The target is an endonuclease/exonuclease/phosphatase domain-containing protein from Eumeta variegata; the sequence shown may be one domain of it.

Target sequence: MSTPGCSSFSPLGGCRKPKNITLLSFNANGLPKNIPELMDCMSEYGVDIALIQETYLKPTRPRACAIAGYVQLRTDRTHARRGGTALYYSRSLHCCPIDIPPLINMEATGCRLAMTGHRTLVIVSVYLPSPQPLHRRDLRALLALGDAVILFGDFNCKNPRGVVPY

Starting binder, a 76-residue minibinder: MFKKKKNGEEEEVIKLSSSSSLTISEVELSIKDKDGEEKLRFVVVLIQLKSSSSSRVPLRLRFRPFKNGGVILRIV

Backbone model:
Amino acid sequence: MSTPGCSSFSPLGGCRKPKNITLLSFNANGLPKNIPELMDCMSEYGVDIALIQETYLKPTRPRACAIAGYVQLRTDRTHARRGGTALYYSRSLHCCPIDIPPLINMEATGCRLAMTGHRTLVIVSVYLPSPQPLHRRDLRALLALGDAVILFGDFNCKNPRGVVPY
Amino acid sequence: MFKKKKNGEEEEVIKLSSSSSLTISEVELSIKDKDGEEKLRFVVVLIQLKSSSSSRVPLRLRFRPFKNGGVILRIV
């Protein structure tokens, strides 16, 4: 068992800076009932980072739906049973959480990942609840999180092309 | 921007060659709900790269649906 000794990005210990990365986006419509299937899928496809929408998790249950080998990040709703986003990243990665600014309608959970041969990526699980409109300010806020930003998730059929920030 | 109506097994969407770009991709998924009814669901990825100096490393994106209703994205 080797000690990688890296620490600049993730205080939790991972040192791997991948050249290739596999992401999964999944609207769980209630995450607890889907954990076994999600874990099987993540193993089968070698998922490095899983981006989850509609977790239905509550802040009173901070340890709910833990997945061995992954760090869980969450943005929970406090005033409703539905909604919420999560992000699971492999503990082996040189990856850390990123703070999401206040948003109007979107829900988001994000991380910053160091890569080999590429600039740092900001990767964000995003969810736009129906029937909420997609606000330009939300996209601008999320895209400002880094020089290389990936927003991946469920926009509930709203077309972001008509709302591109400037 | 690339869009498919069905569960096209494997799709390559984006190859970045500029110093700054905004790319939007939509993937249509057909999934069954609890009643067995097929529903269309849109998964969107939006990628912004603000690199001024070069196309140091192109990002190639491959979308594929998987059996359990979701979208896998591989970045190479």
């Amino acid at each position: 068992m080797s000690t990688p000794g890296c620490s600049s990005f993730s205080p939790l210990g991972g040192c791997r800076k991948p050249k290739n990365i596999t992401l999964l986006s999944f609207n769980a419509n209630g995450l607890p009932k889907n954990i076994p299937e999600l874990m099987d899928c993540m193993s089968e496809y070698g998922v490095d980072i899983a981006l989850i929408q509609e977790t239905y998790l509550k802040p009173t249950r901070p340890r709910a739906c833990a997945i061995a080998g992954y760090v869980q990040l969450r943005t929970d709703r406090t005033h409703a049973r539905r909604g919420g986003t999560a992000l699971y990243y492999s503990r082996s990665l040189h990856c850390c959480p990123i703070d999401i600014p206040p948003l109007i309608n979107m829900e988001a959970t994000g991380c910053r990942l160091a890569m080999t041969g590429h600039r740092t990526l900001v990767i964000v699980s995003v969810y736009l609840p129906s029937p909420q409109p997609l606000h330009r300010r939300d996209l601008r806020a999320l895209l400002a999180l880094g020089d290389a930003v990936i927003l991946f998730g469920d926009f509930n059929c709203k077309n972001p092309r008509g709302v591109v920030p400037y | 921007m690339f869009k498919k109506k069905k569960n096209g097994e494997e799709e390559e969407v984006i190859k970045l060659s500029s110093s700054s770009s905004l790319t939007i991709s939509e993937v249509e998924l057909s999934i069954k709900d609890k009643d067995g009814e097929e529903k269309l669901r849109f998964v969107v990825v939006l990628i912004q790269l603000k690199s001024s100096s070069s196309s140091r490393v192109p990002l190639r994106l491959r979308f594929r649906p998987f059996k359990n209703g979701g979208v896998i994205l591989r970045i190479v």

Everything below, structures and binding effects alike, was computed; nothing was measured in the laboratory.

The first mutant was built on the starting binder, which served as the current lead, and carried four changes: E26L, V45W, Q48K and R74Y. On the binder, Glu26 lay on strand 3 and only brushed the target's Asn159 and Pro160. Val45, on strand 4, sat against target Phe152. Gln48, further along that strand, used its side chain to hydrogen-bond the backbone of target Leu143, rested against the same residue, and paired backbone to backbone with target Val149. Arg74, on strand 6, hydrogen-bonded target Thr22. With these four changes installed, the mutant was predicted to be an inferior binder, so the starting design stayed the lead. The model did not settle on a placement that could be trusted, so there are no new contacts to read. One possible factor is the bulk of tryptophan where a small valine had fitted, but four changes made together cannot be told apart.

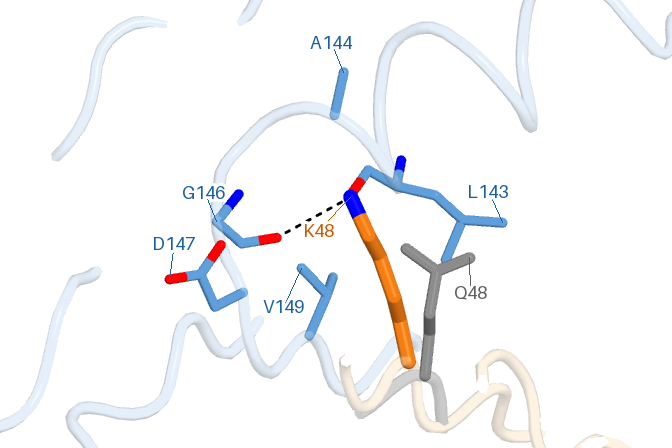
Q48K, with the old side chain in gray, the new one in orange, and target residues Leu143, Ala144, Gly146, Asp147 and Val149 in blue. Here and below, any dashes link polar atoms that lie close in one sampled model; the text counts only contacts that most of the models share.

The next mutant made one of those changes alone on the current lead: Q48K. As before, binder Gln48 held the backbone of target Leu143 through its side chain and paired with target Val149 through its backbone. Predicted binding change for Q48K: none. The lead was kept. Lys48 still hydrogen-bonded the backbone of target Leu143, added the backbone of Gly146, touched Leu143 and Val149, and kept the backbone pairing with Val149. Lysine, like glutamine, is long and polar, which probably let it take over the same job.

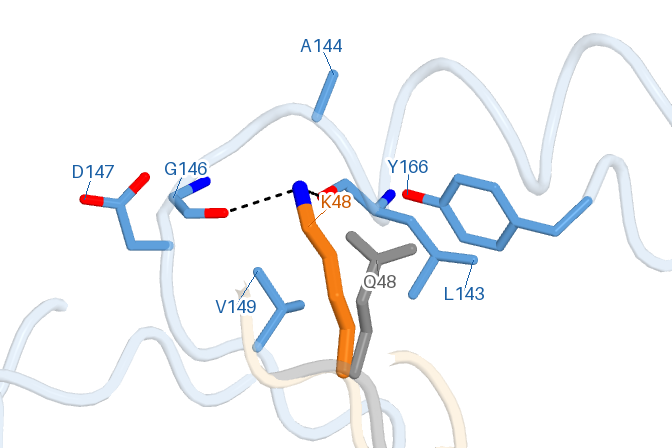
Q48K on its own, shown with target residues Leu143, Ala144, Gly146, Asp147, Val149 and Tyr166.

Another mutant of the starting design combined L22K, R41G, L73M and V76H. Binder Leu22, on strand 3, rested on target Val164. Arg41, on strand 4, formed a salt bridge with target Asp154. Leu73, on strand 6, paired its backbone with target Leu23 while its side chain lay against Leu23 and Phe152. Val76, at the chain's end, touched target Asn20. This mutant was flagged as probably looser than the current lead, which did not change. No reliable placement came out of the model. Putting a charged lysine where a greasy leucine had met a valine may have contributed, although the other three changes could matter as much.

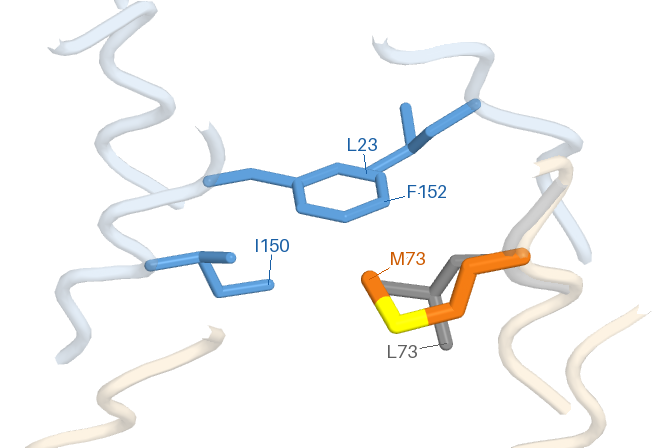
L73M, shown with target residues Leu23, Ile150 and Phe152.

The following mutant tested binder position 73 by itself, with L73Q on the same lead. The leucine there had its nonpolar side chain against target Leu23 and Phe152, and its backbone paired with Leu23. With L73Q installed, the design was predicted to be an inferior binder, and the lead stood. Again the model gave no dependable placement. Because this was a single change, the predicted loss belongs to it, and a likely reason is that glutamine brings a polar group to a spot lined by nonpolar side chains.

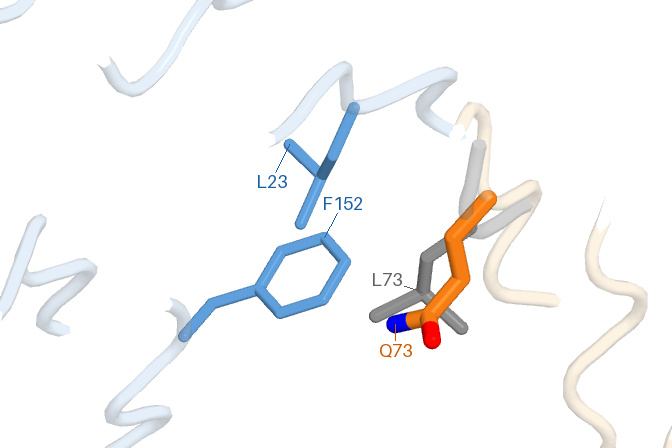
L73Q, shown with target residues Leu23 and Phe152.

Two changes to phenylalanine came next, I47F and L73F, again on the starting design. Binder Ile47, on strand 4, rested on target Ile150, while Leu73 made the contacts with target Leu23 and Phe152 already described. Predicted binding change for the pair: a decrease. The lead was unchanged, and the mutant's placement could not be trusted. Both new side chains are nonpolar, so polarity is not the problem here; their larger size may be, though the two changes were not separated.

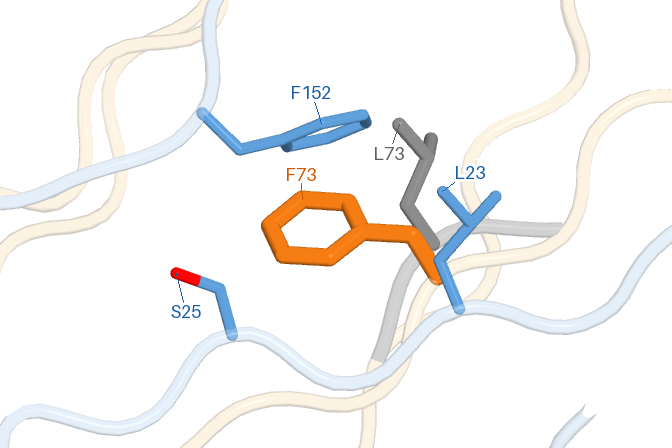
L73F, shown with target residues Leu23, Ser25 and Phe152.

The next mutant carried F42Y alone. Binder Phe42, on strand 4, lay against target Cys157. F42Y was flagged as probably indistinguishable from the current lead, which therefore stayed in place. Tyr42 still lay against Cys157, and a backbone-to-backbone hydrogen bond with target Phe155 appeared. Tyrosine keeps the aromatic ring of phenylalanine, which probably explains why the contact survived.

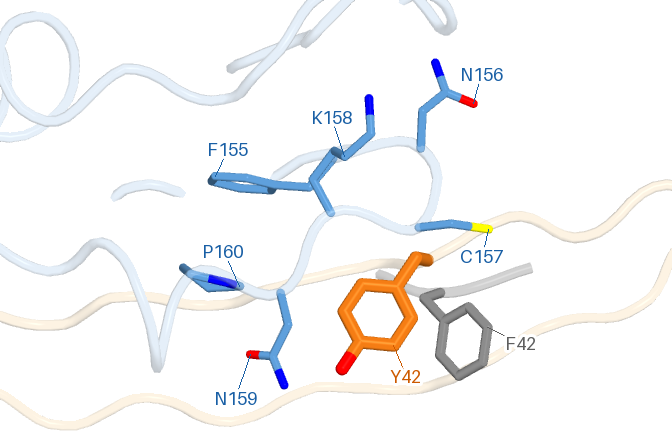
F42Y, shown with target residues Phe155, Asn156, Cys157, Lys158, Asn159 and Pro160.

Four changes then went onto the starting design together: R41K, L49E, G70P and V71A. Binder Arg41 formed its salt bridge with target Asp154. Leu49, on strand 4, rested on target Ala148. Gly70, at the beginning of strand 6, only grazed target Ser25 and Phe26, and neighboring Val71 paired its backbone with Ser25 while touching Phe152. With this set installed, the mutant was predicted to be an inferior binder, and the lead was retained. Its placement was not dependable. The negative charge of glutamate in place of a leucine that had met an alanine is one plausible cause, but the set as a whole carries the result.

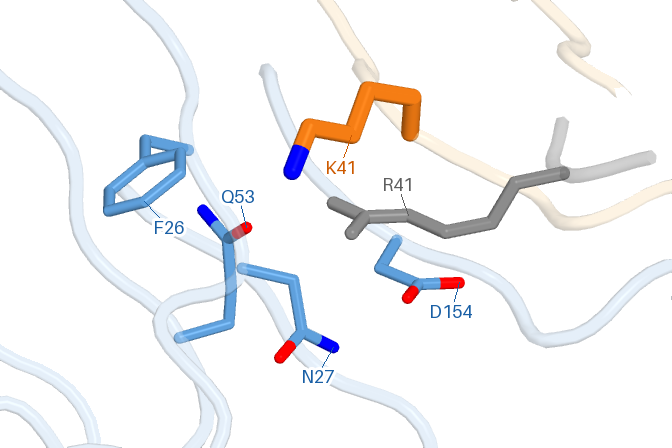
R41K, with the mutant laid onto the earlier design's pose, shown with target residues Phe26, Asn27, Gln53 and Asp154.

The next mutant paired F42I with K50R. Binder Phe42 rested on target Cys157; Lys50, at the far end of strand 4, paired its backbone with target Asp147 and lay against it. Predicted binding change for the pair: none, so the lead did not move. Ile42 now merely skimmed target Asp154. Arg50 kept both contacts with Asp147, and its backbone also hydrogen-bonded target Arg119. Arginine keeps lysine's positive charge beside the acidic Asp147, which may be why it was tolerated. The thinner contact at position 42 brought no predicted penalty, unless the other change hid one.

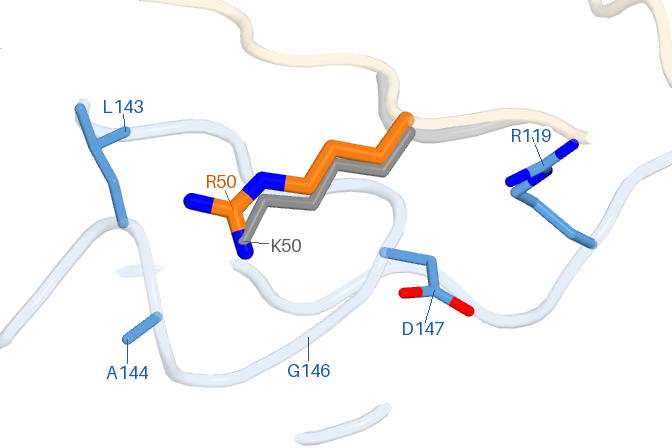
K50R, shown with target residues Arg119, Leu143, Ala144, Gly146 and Asp147.

F66I was tried alone on the starting design. Binder Phe66, on strand 5, sat against target Leu24 and Cys41. F66I was flagged as probably tighter than the current lead, and the mutant became the new lead, so Ile66 was carried forward. The isoleucine now rested on target Tyr45 instead. It is smaller than phenylalanine but still nonpolar, which evidently suited the model here; the contacts themselves, one neighbor in exchange for two, do not explain the predicted gain.

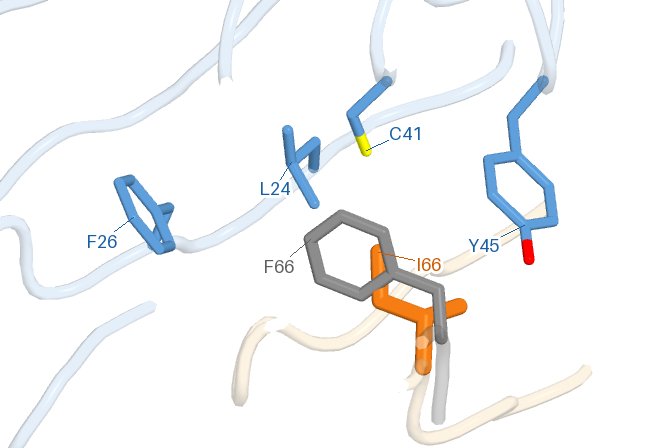
F66I, shown with target residues Leu24, Phe26, Cys41 and Tyr45.

On this new lead, the next mutant made the change L46Y. Binder Leu46, in the middle of strand 4, touched target Leu143 and Leu151 and paired its backbone with Leu151. With L46Y installed, the design was predicted to be an equivalent binder, and the lead with Ile66 remained. Tyr46 kept the backbone pairing and the contact with Leu151, gave up Leu143, and picked up target Leu139 and Phe155. The large, mostly nonpolar ring probably made up for the contact it lost.

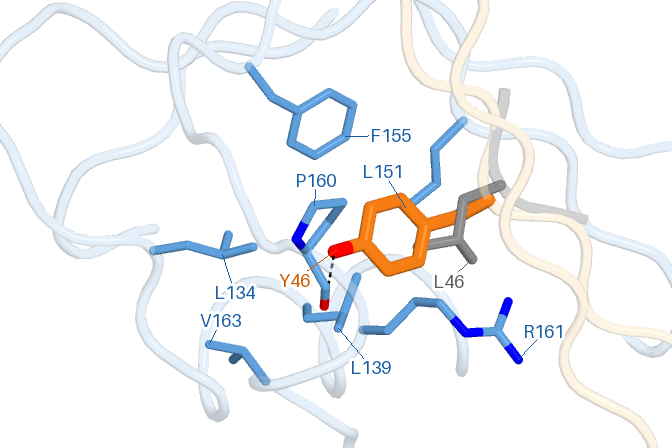
L46Y, shown with target residues Leu134, Leu139, Leu151, Phe155, Pro160, Arg161 and Val163.

Four changes were then added to the lead at once: E26L, R41Q, G70K and L73A. In this lead, binder Glu26 just brushed target Asn159, Arg41 formed salt bridges with target Glu54 and Asp154, and Gly70 grazed target Leu24, Ser25 and Phe26. Leu73 still paired with target Leu23 and touched Leu23 and Phe152. Predicted binding change for the set: an increase. All four changes were carried forward in a new lead. Leu26 now rested on target Pro160, and Gln41 swapped the salt bridges for a hydrogen bond to Asp154. Lys70 lay against target Leu24, Phe26, Leu38 and Cys41 and formed a salt bridge with Glu37. Ala73 kept the backbone pairing with Leu23 and the contact with Phe152. Nearby, binder Asn68 gained a hydrogen bond to Glu37 but left Phe26, and Arg74 lost its bond to Thr22. The new attraction between opposite charges at Lys70 and Glu37 may have helped, but no single change can claim the predicted gain.

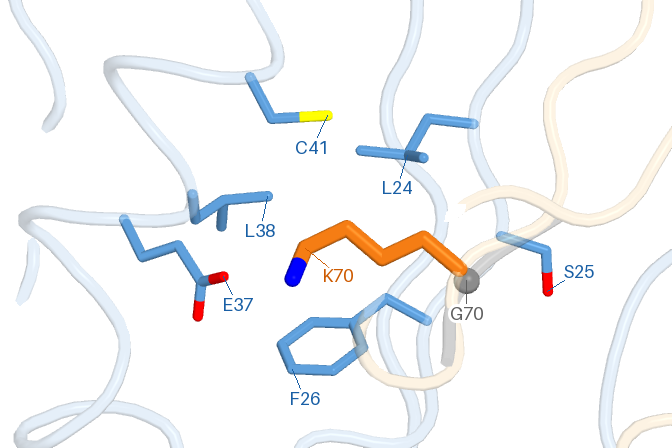
G70K, shown with target residues Leu24, Ser25, Phe26, Glu37, Leu38 and Cys41.

Working from that lead, the next mutant combined L22V and A73V. Binder Leu22 now only skimmed target Leu143 and Pro165, while Ala73 paired with target Leu23 and touched Phe152. The double mutant was flagged as probably looser than the current lead, which was kept. Val73 held the same contacts as the alanine, but Val22 had no steady contact. Elsewhere, binder Ile24 gained target Val164, while Gln41 lost its hydrogen bond to Asp154, and the backbone pairings of Val44 with Gly153 and Leu46 with Leu151 disappeared. Those lost hydrogen bonds fit the weaker prediction, though which change led to them is unclear.

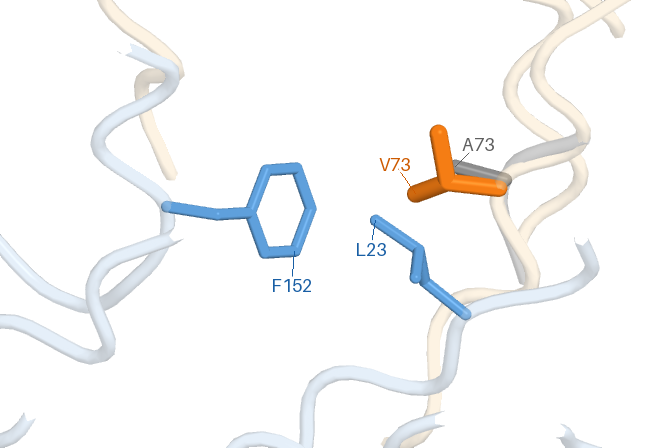
A73V, shown with target residues Leu23 and Phe152.

L40I and Q48K were the next two changes. Binder Leu40, on strand 4, had no steady contact with the target. Gln48 held the backbone of target Leu143 with its side chain and paired with Val149. With both installed, the mutant was predicted to be a superior binder and became the lead, carrying both changes onward. Ile40 still had no steady contact. Lys48 bonded through its side chain to the backbones of target Leu143 and Gly146, and kept the contact with Leu143 and the pairing with Val149. Elsewhere, binder Phe2 reached target Arg161, Leu22 settled on Leu143, and Leu46 moved from Leu143 to Phe155. The extra hydrogen bond to Gly146 may have contributed, but Q48K alone had made no predicted difference on the starting design, so its share here is uncertain.

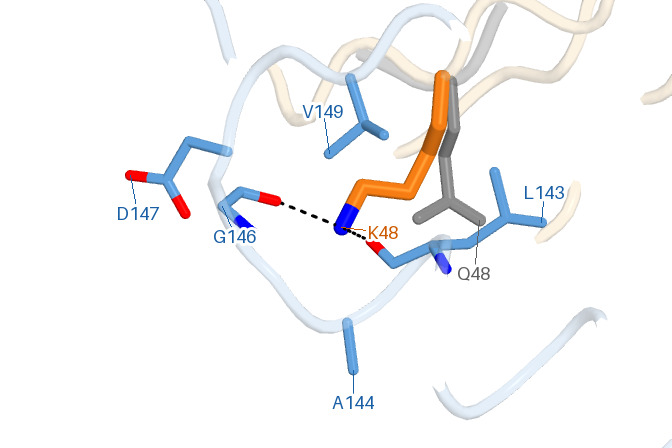
Q48K in the newer background, shown with target residues Leu143, Ala144, Gly146, Asp147 and Val149.

F42Y was then tried again on the new lead, where binder Phe42 touched target Cys157 and Pro160. Predicted binding change for F42Y: none. The lead stayed as it was. Tyr42 kept Pro160 but no longer rested on Cys157. As in the earlier background, the retained aromatic ring probably accounts for the small effect.

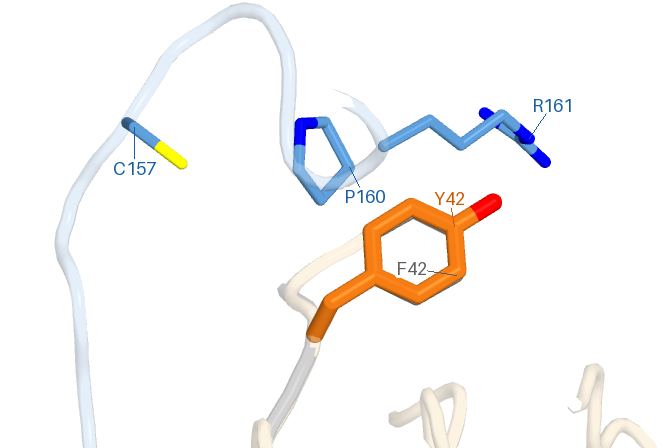
F42Y in the newer background, shown with target residues Cys157, Pro160 and Arg161.

The next mutant changed two neighbors on strand 4, V44I and L46E. Binder Val44 paired its backbone with target Gly153 and touched Phe155 and Val163; Leu46 paired with target Leu151 and lay against Leu151 and Phe155. This mutant was flagged as probably far looser than the current lead, which was retained. The binder took up a different pose: Ile44 met target Leu24 and Tyr45, and Glu46 barely reached Asn20, Ile21 and Thr22. A likely reason is the charged glutamate, a poor match for the nonpolar Leu151 and Phe155, though V44I was not tested apart from it.

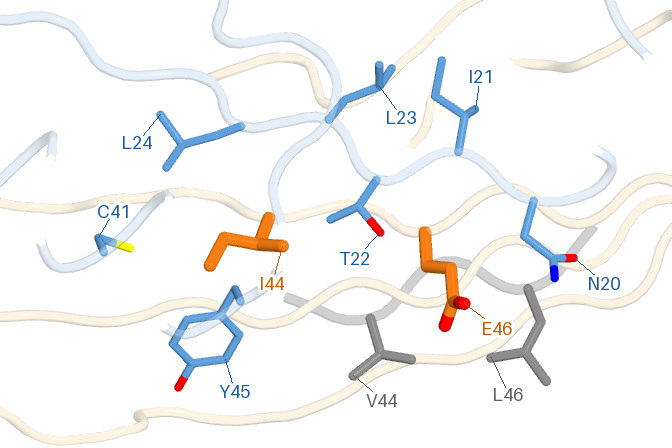
V44I and L46E, with the old binder laid onto the new pose, shown with target residues Asn20, Ile21, Thr22, Leu23, Leu24, Cys41 and Tyr45.

I72L followed as a single change. Binder Ile72, on strand 6, rested on target Leu24 and Tyr45. With I72L installed, the design was predicted to be an equivalent binder, and the lead did not change. Leu72 touched the same two residues, as might be expected from two nonpolar side chains of the same size.

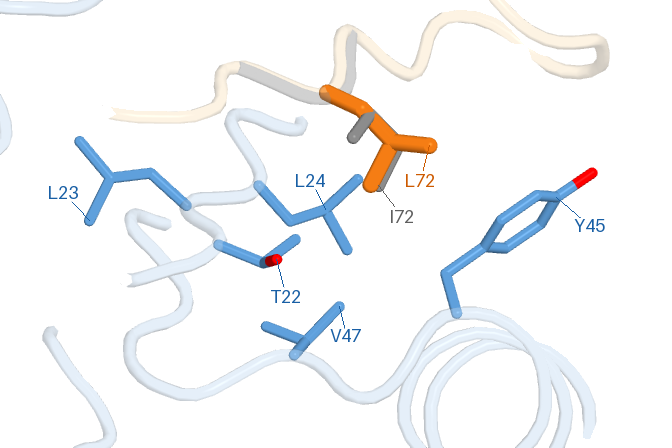
I72L, shown with target residues Thr22, Leu23, Leu24, Tyr45 and Val47.

The next mutant joined V44T to K48P. Binder Val44 made its pairing with target Gly153 and its contacts with Phe155 and Val163, while Lys48 bonded to the backbones of Leu143 and Gly146 and paired with Val149. Predicted binding change for the pair: a large decrease. The lead was kept. The pose shifted, so that Thr44 paired with and touched target Leu151, and Pro48 met only Asp147. Binder Lys34 gained a hydrogen bond to target Asn34 and a salt bridge with Glu37, and Gln41 touched Gly153, but Phe2 lost Arg161, and Leu22 lost Leu143 and Pro165. Proline has no amine on its side chain to replace lysine's hydrogen bonds, which may be part of the cause; the share of V44T is unknown.

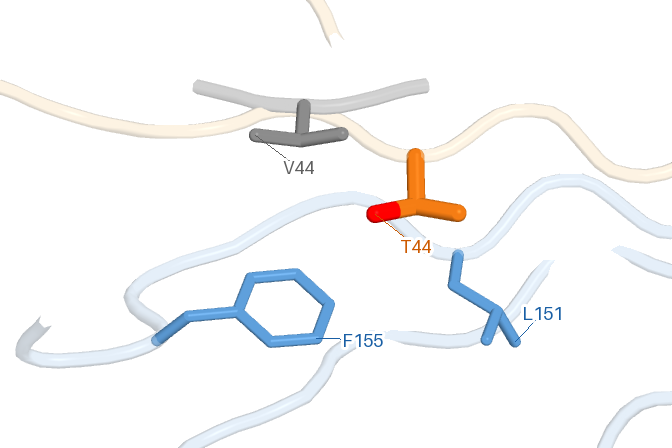
V44T, with the old binder laid onto the new pose, shown with target residues Leu151 and Phe155.

Four more changes were tried on the same lead: L22D, I24V, L49I and I66K. Binder Leu22 rested on target Leu143 and Pro165, Ile24 skimmed Val163 and Val164, Leu49 lay on Ala148, and Ile66 lay on Tyr45. The mutant was flagged as probably looser than the current lead, which again stayed. In a shifted pose, Asp22 and Val24 both touched target Tyr166, Ile49 had no steady contact, and Lys66 remained on Tyr45. Binder Leu29 gained Phe152, Lys34 gained a salt bridge with Glu37, and Phe42 gained Phe155. Against that, Val44 lost its pairing with Gly153 and its contact with Phe155, and Val45 lost Phe152. Placing a charged aspartate where leucine had met nonpolar neighbors may have contributed, but the four changes cannot be separated.

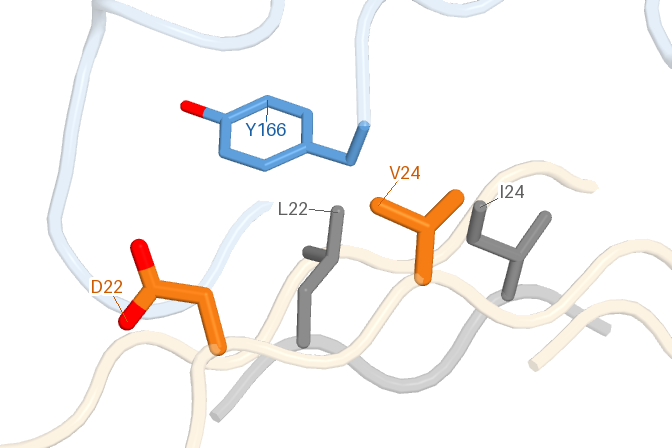
L22D and I24V, with the old binder laid onto the new pose, shown with target residue Tyr166.

The best design overall was therefore the lead that combined F66I, E26L, R41Q, G70K, L73A, L40I and Q48K. It was predicted to bind far better than the starting design, with a confidently modelled interface.

Final binder: MFKKKKNGEEEEVIKLSSSSSLTISLVELSIKDKDGEEKIQFVVVLIKLKSSSSSRVPLRLRFRPIKNGKVIARIV

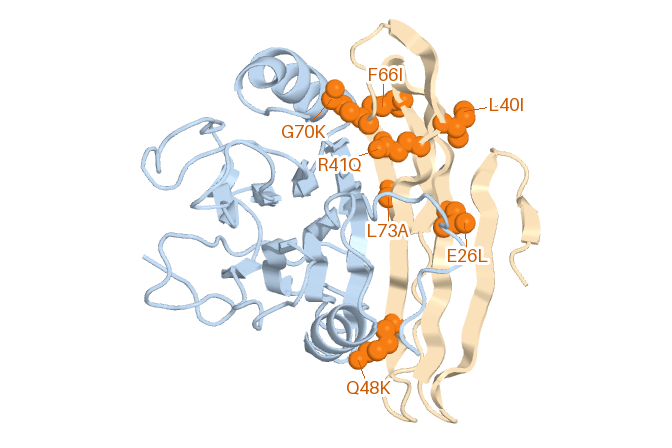
The whole final complex, with the target in pale blue, the binder in pale orange, and the side chains that differ from the start as orange spheres.

The predictions favor a binder that lays strand 4 along the target and keeps it there. In the final model, Val44, Leu46, Lys48 and Lys50 pair their backbones with target Gly153, Leu151, Val149 and Asp147. Between and around those pairings, positions 43 to 47 and 49 call for nonpolar side chains. Position 46 accepted tyrosine as well as leucine, but the mutant with glutamate there fared far worse, with V44I alongside it. Position 48 suits a long polar side chain that can hydrogen-bond the backbone of Leu143; glutamine and lysine both served, while proline appeared in a mutant with a large predicted loss. Position 50 accepted either lysine or arginine beside Asp147.

On strand 6, position 73 is best kept small and nonpolar in this background. Glutamine was predicted to hurt on its own, and methionine, phenylalanine and valine appeared only in weaker combinations. Alanine came in with a gain shared among four changes. Position 72 wants a nonpolar side chain, isoleucine or leucine, against Leu24 and Tyr45. Lysine at 70 lies across Leu24, Phe26, Leu38 and Cys41 in the final model; its salt bridge with Glu37, seen when it was introduced, is not among the final contacts, where Asn68 holds Glu37 instead.

At position 66, isoleucine was the one change shown by itself to bring a predicted gain. Position 22 favors leucine near Leu143 and Pro165, since lysine, valine and aspartate there all came in weaker combinations. Position 42 is forgiving: tyrosine matched phenylalanine twice. What to avoid, as far as these predictions go, is charge set against the nonpolar patches, bulk at position 73, and any change that pulls strand 4 out of its pairing with the target.